Interviewer: The starting design is a nanobody against a DUF3892 domain-containing protein from Clostridiaceae.

Target: MKHTIVAVRKFHDGRIQSVKFKDGNVLDIDRAVDVAKAGLIDNVRVELDPTTGIEHLEPISPSGKHEKLQDFPVF

Starting design: QVQLQESGGGLVQPGGSLRLSCAASGSSSPIIRMGWYRQDPGKGRELVALIWINGSTKYAGSVKGRFTISRDNAKNTVYLEMSSLKPEDTAVYYCNAKEFPNLTSYKTFWGQGTQVTVSS

This is the structural model for those sequences.
Amino acid sequence: MKHTIVAVRKFHDGRIQSVKFKDGNVLDIDRAVDVAKAGLIDNVRVELDPTTGIEHLEPISPSGKHEKLQDFPVF
Amino acid sequence: QVQLQESGGGLVQPGGSLRLSCAASGSSSPIIRMGWYRQDPGKGRELVALIWINGSTKYAGSVKGRFTISRDNAKNTVYLEMSSLKPEDTAVYYCNAKEFPNLTSYKTFWGQGTQVTVSS
Repeated sequence: MKHTIVAVRKFHDGRIQSVKFKDGNVLDIDRAVDVAKAGLIDNVRVELDPTTGIEHLEPISPSGKHEKLQDFPVF
Repeated sequence: QVQLQESGGGLVQPGGSLRLSCAASGSSSPIIRMGWYRQDPGKGRELVALIWINGSTKYAGSVKGRFTISRDNAKNTVYLEMSSLKPEDTAVYYCNAKEFPNLTSYKTFWGQGTQVTVSS
């Protein structure tokens, strides 16, 4: 079953702390990346930041409502 | 409850090869990630390699290019092909699995470990 991210919680510096799914469940960002790498989240892809080596989530676009997870509704 | 059974460890000379296997049983939900960690006595476990159900992989820098992880999703079995083995690869190797029944039931399981010794 695939899951859909609809909102985010951020640290004070704007980094993503956790994500909320359409069903209301919340995962911290590290677990969400793990689930996305399994192909179980339908509206994001995993991207590697080449400067830090840290993996993060990007919304699947070209014409999506949001270009970054940081632009999702905050909860 | 997921149970993990490792096999394939042993004694090998430097430059040699070994193949580790780990079979998962008792799973009622997808095992979204499997992999291998290793541990020297008195130290914490160090990541070796991970493989996700969709085929994505991750390797520790110290083993990249020498070790290859693979999985057979039908058998819930993960393999680690180790080549060009060095004395510093000597450790107990632990199988690890993550089961994902749903977003609230993210579970991690460990095997009992299998000894790999690289020595002349």

How does it sit?

Designer: Every structure and binding verdict here is computed, not measured. Numbering runs sequentially along each chain, without an antibody scheme.

The nanobody gathers around a target helix. From CDR1, I32 rests on the target's A38 and R33 forms a salt bridge with D34. From CDR2, W52 hydrogen-bonds to D34 and lies against D34, K37 and A38, while I53 and N54 touch A38 and N54 bonds to K37's backbone.

In CDR3, K98 also pairs with D34, F100 covers V35 and L40, and Y106 meets R31, D34 and V35. L103 reaches a patch formed by the target's H3, F21, N25 and L27.

Interviewer: Does I to G at position 53 make a better binder?

Designer: No, a poorer one is predicted, with no reliable placement on the target. I53 touches the target's A38. Glycine removes that side chain and may also loosen CDR2.

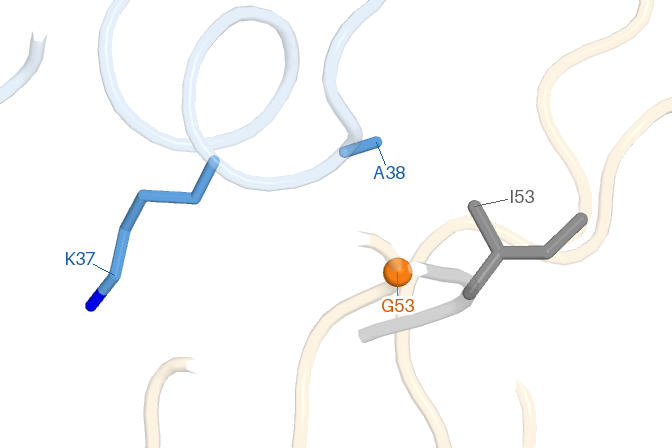
I to G at position 53 near target K37 and A38, with the old side chain gray, the new orange and target residues blue. These views use one predicted model apiece and draw its polar contacts as dashes; a bond that most other predictions lack is treated as absent in the text.

Interviewer: Would you keep or drop N to A at position 54, L to I at 103 and Y to S at 106?

Designer: Drop them; predicted binding suffers badly and the pose becomes uncertain. Alanine cannot make N54's side-chain hydrogen bonds, serine lacks Y106's ring against the target helix, and isoleucine reshapes the contact near F21. Their effects can't be separated.

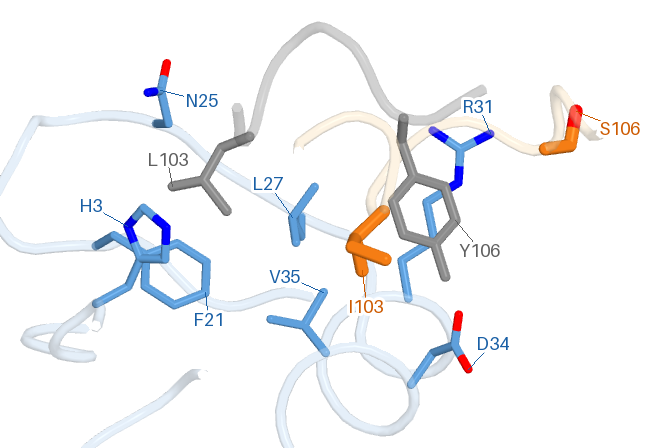
L to I at 103 and Y to S at 106, overlaid on the earlier pose near target F21, L27, R31 and D34.

Interviewer: Is binding impaired by I to S at position 32, T to V at 104 and Y to R at 106?

Designer: Yes, severely in the prediction, and no credible pose emerges. In the current lead, I32 covers the target's A38, T104 grazes N25 and Y106 lies against R31. Losing nonpolar cover or bringing arginine near R31 could each hurt.

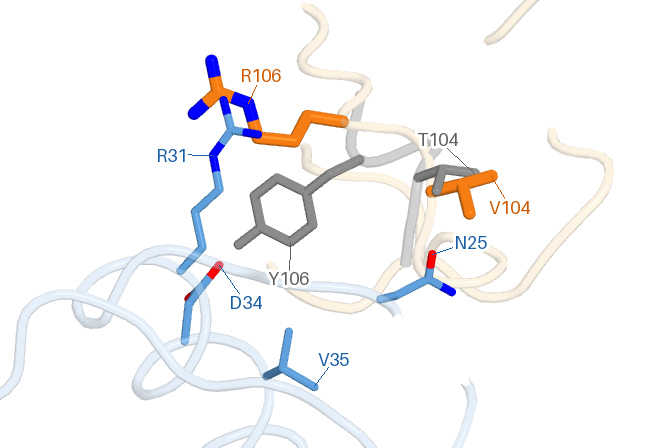
Y to R at 106 and T to V at 104, overlaid on the earlier pose near target N25, R31, D34 and V35.

Interviewer: What does L to F at position 103 do to affinity?

Designer: It leaves predicted affinity about the same, so the lead stands. Phenylalanine meets H3, F21, N25 and L27 just as leucine does, suggesting this patch accepts different hydrophobic shapes. Elsewhere, the binder's K58 gains a salt bridge with E55, and F100 leaves L40.

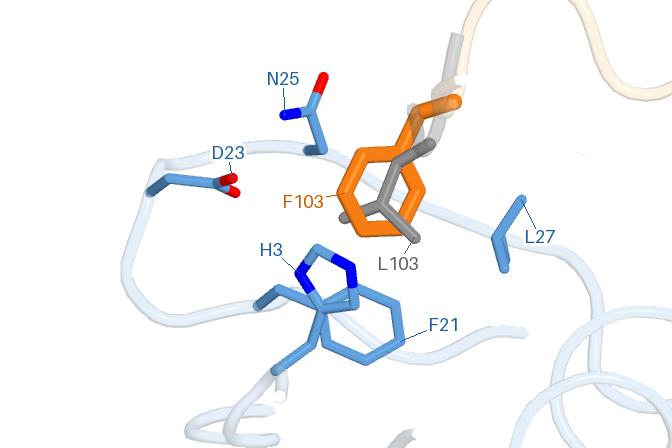
L to F at 103 beside target H3, F21, N25 and L27.

Interviewer: Does K to L at position 98 weaken the binder?

Designer: No, it is predicted to be stronger and becomes the current lead. Leucine trades a salt bridge with the target's D34 for packing against it. The binder's R33 keeps its bridge and now also packs on D34, though close to the like-charged R31, and S56 gains a hydrogen bond to K37's backbone. Perhaps D34 needs only one positive partner, making lysine costly to bury.

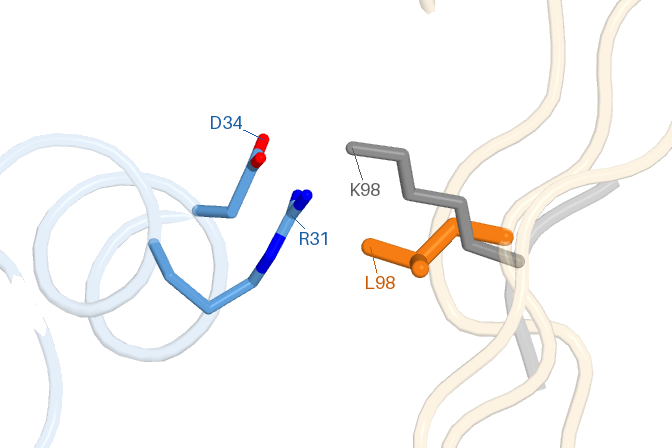
K to L at 98 beside target R31 and D34.

Interviewer: True or false: T to S at position 104 with Y to W at 106 weakens binding.

Designer: False; predicted binding barely shifts, and neither is carried forward. In the current lead Y106 lies on the target's L27 and R31, and tryptophan adds V35. But serine only brushes N25, where threonine sits snugly, and L98 slips off D34. Gains and losses may cancel.

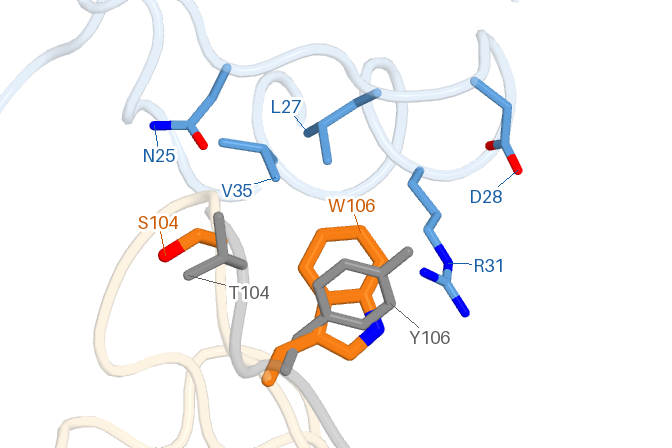
Y to W at 106 and T to S at 104 near target N25, L27, R31 and V35.

Interviewer: Do R to L at position 33, N to F at 54 and F to G at 100 improve on the current lead?

Designer: No, the predicted binder is far poorer, with no dependable pose. Together they remove R33's salt bridge to D34, the asparagine that bonds to K37's backbone, and F100's ring over V35. Any of these might matter.

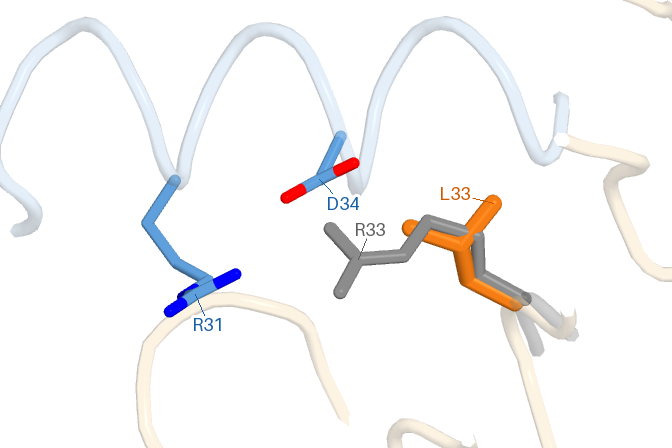
R to L at 33, overlaid on the earlier pose near target R31 and D34.

Interviewer: Keep or drop W to K at position 52?

Designer: Drop it; modelled binding falls sharply and the nanobody finds no convincing placement. W52 hydrogen-bonds to D34's side chain and backbone while covering D34, K37 and A38. Lysine could pair with D34, but it lacks the broad flat face and brings positive charge near K37. A ring seems important here.

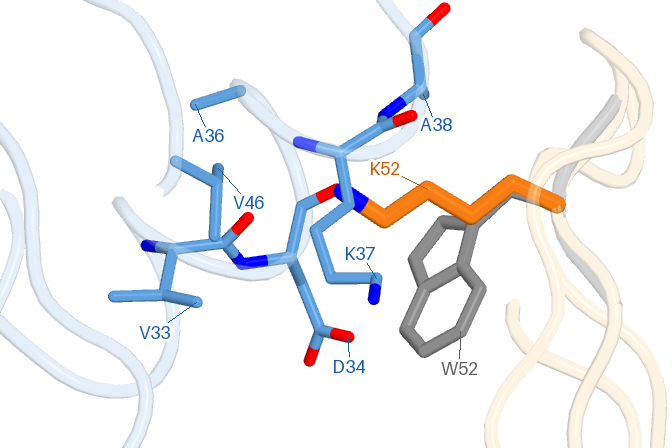
W to K at 52, overlaid on the earlier pose near target D34, K37 and A38.

Interviewer: Does L to Q at position 103 impair binding?

Designer: Yes, the prediction has it impaired. Leucine fills the target's patch around F21 and L27, whereas glutamine only skims N25. A polar amide probably suits that greasy surface poorly, and a new contact between the binder's I32 and V35 doesn't compensate.

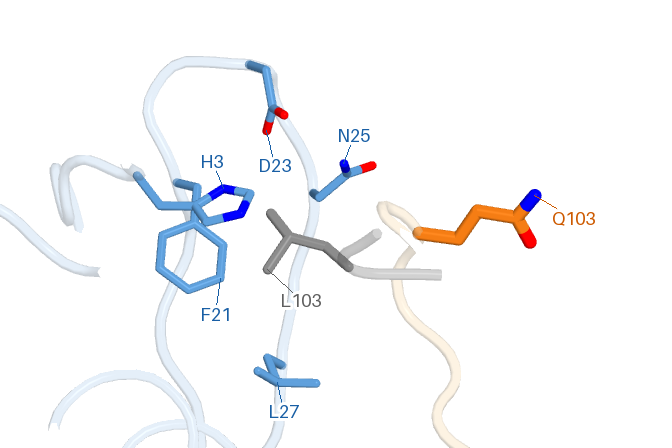
L to Q at 103 beside target H3, F21, N25 and L27.

Interviewer: What happens to affinity with I to V at position 53 and S to N at 56?

Designer: Predicted affinity rises, and both mutations join the current lead. Their own contacts explain little: valine grazes the target's A38, as isoleucine does by this stage, and asparagine keeps serine's bond to K37's backbone. The binder's N54 gains a bond to A38's backbone, while Y106 leaves L27. CDR2 may sit better at the helix end, but neither mutation can be credited alone.

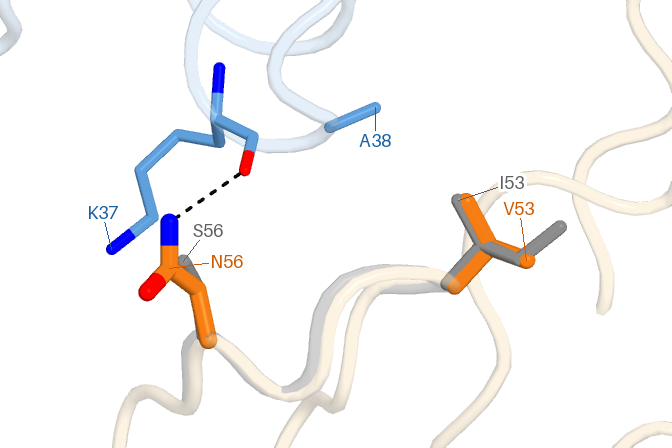
S to N at 56 and I to V at 53 beside target K37 and A38.

Interviewer: Does K to Y at position 58 make it a weaker binder?

Designer: Yes, a much weaker one is expected. In the current lead, K58 forms a salt bridge with the target's E55. Tyrosine makes no lasting contact, and L98 also comes off D34. The lost charge may contribute, though that bridge appeared earlier without a net gain.

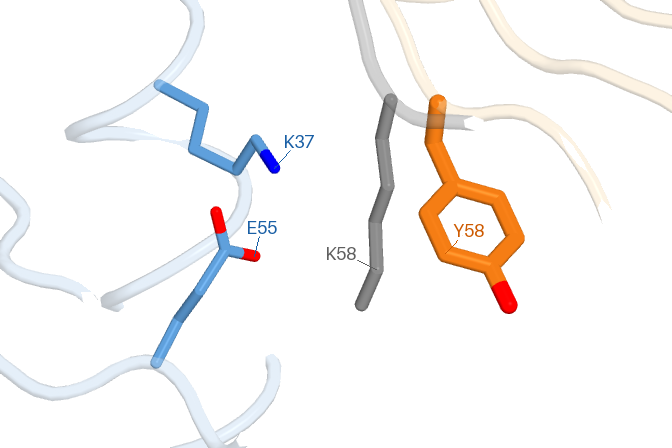
K to Y at 58 near target K37 and E55.

Interviewer: True or false: Y to F at position 106 weakens binding.

Designer: False; computed binding hardly moves, so tyrosine stays. Y106 rests on the target's R31, phenylalanine also reaches L27 and V35, and F100 regains L40. The hydroxyl looks dispensable here, and the extra contacts bring no evident benefit.

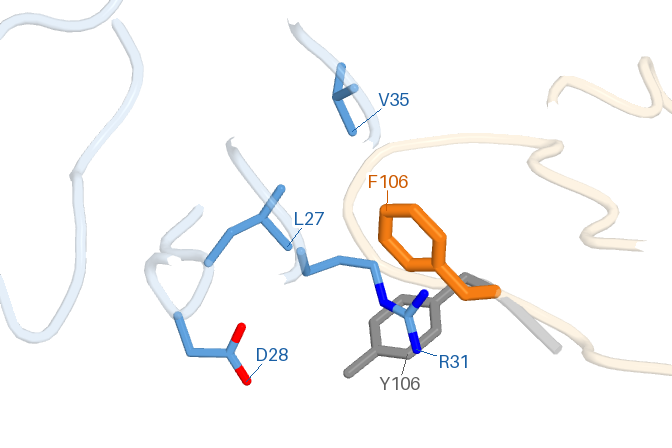
Y to F at 106 beside target L27, D28, R31 and V35.

Interviewer: Is the variant with N to E at position 56 and L to D at 98 a better binder?

Designer: No, it is predicted to be much poorer, and its placement is unreliable. N56 bonds to K37's backbone, and glutamate's side chain cannot donate to a carbonyl. L98 sits against the target's R31 and D34, where aspartate could be repelled by D34. Either change may be responsible.

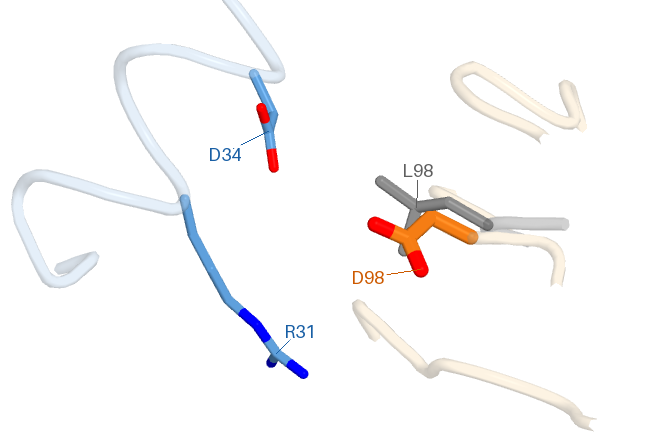
L to D at 98 near target R31 and D34.

Interviewer: Would you keep W to Y at position 52 with L to R at 98?

Designer: I'd drop the pair; predicted binding suffers. Tyrosine retains tryptophan's packing and its bond to D34's side chain, but loses the backbone bond. Arginine replaces leucine's packing with a salt bridge to D34, and F100 picks up L40. Given the lysine result, charge at 98 is a plausible cause, though not isolated here.

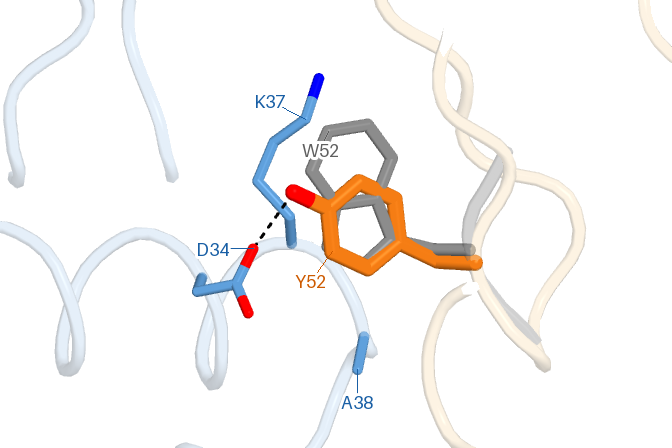
W to Y at 52 beside target D34, K37 and A38.

Interviewer: Is binding impaired by N to T at position 54?

Designer: No, it's preserved in the model, and the lead is unchanged. Threonine keeps the bond to K37's backbone and the contact with A38, but loses the bond to A38's backbone. V53 settles onto A38 and F100 onto L40, while L98 leaves D34 and K58 loses its bridge to E55. So that bridge alone doesn't explain the large drop with tyrosine at 58.

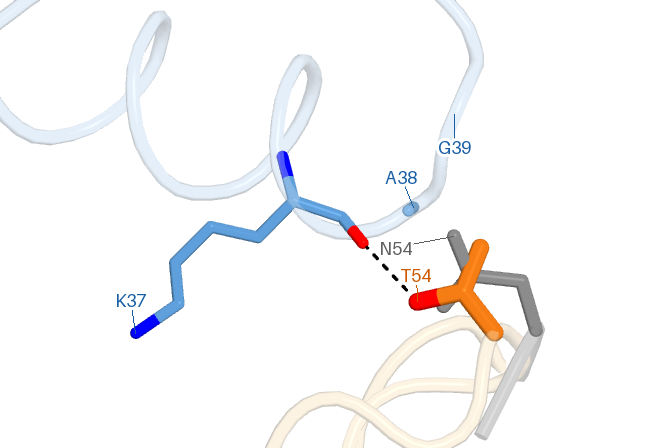
N to T at 54 beside target K37, A38 and G39.

Interviewer: What do I to A at position 32, T to F at 57 and L to Q at 103 do to affinity?

Designer: They greatly reduce predicted affinity. Alanine hardly reaches the target's A38, phenylalanine loses threonine's faint contact with K37, and the K58 bridge disappears. Residue 103 touches N25 and bonds to it through the backbone, but abandons H3, F21 and L27. Glutamine there is unfavorable alone, so it probably contributes.

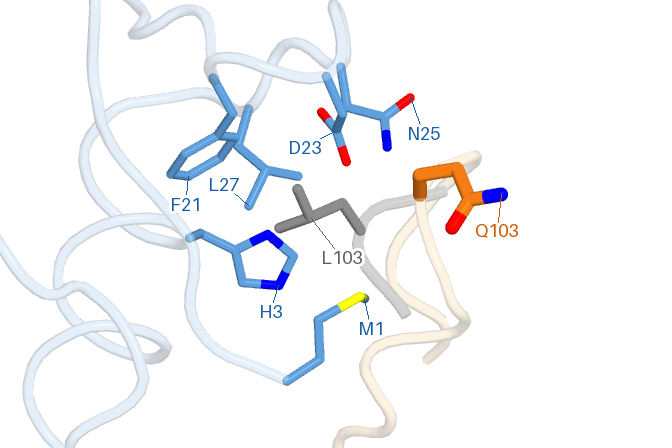
L to Q at 103 near target H3, F21, N25 and L27.

Interviewer: Do I to L at position 32, W to Y at 52 and L to I at 103 weaken the binder?

Designer: No, they make a stronger one in the prediction, and all are kept. L32 covers the target's V35 as well as A38. Y52 again keeps the packing and side-chain bond to D34 without the backbone bond, and I103 holds leucine's whole patch. T57's backbone now bonds to K37, while Y106 regains L27 and bonds to D28. The credit can't be divided, but Y52 and I103 are evidently tolerated in this setting.

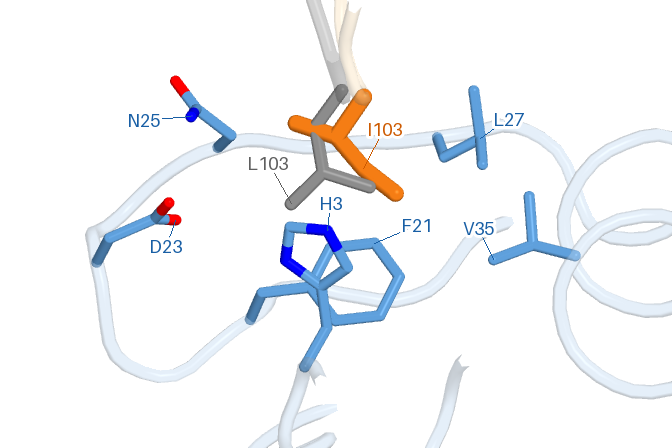
L to I at 103 beside target H3, F21, N25, L27 and V35.

Interviewer: Which design comes out best overall?

Designer: That last one, carrying L32, Y52, V53, N56, L98 and I103. It is predicted to bind far better than the start, with moderate confidence in its interface.

Final design: QVQLQESGGGLVQPGGSLRLSCAASGSSSPILRMGWYRQDPGKGRELVALIYVNGNTKYAGSVKGRFTISRDNAKNTVYLEMSSLKPEDTAVYYCNALEFPNITSYKTFWGQGTQVTVSS

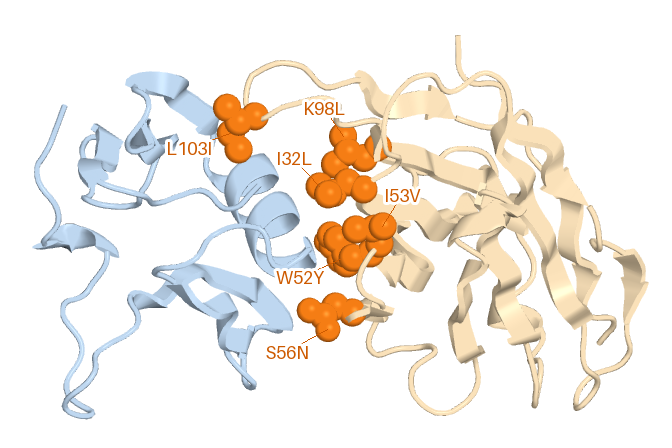
The final complex, with the target pale blue, the binder pale orange and side chains that differ from the start as orange spheres.

Interviewer: What does this target want from a binder?

Designer: The predictions favor an aromatic hydrogen-bond donor at binder position 52, lying across the target's D34, K37 and A38, and a hydrophobic side chain at 103 against F21 and L27. Around D34, they favor leucine at 98 alongside R33's salt bridge.

Small, neutral polar residues at 54 and 56 suit the exposed backbone at the helix end. Position 53 does well with valine or isoleucine, 106 accepts several aromatics, and lysine is worth keeping at 58. L32 and F100 cover V35, though support for them, as for R33, comes from combined mutations.

The predictions argue against lysine at 52, glycine at 53, tyrosine at 58, glutamine at 103 and, less directly, charge of either sign at 98.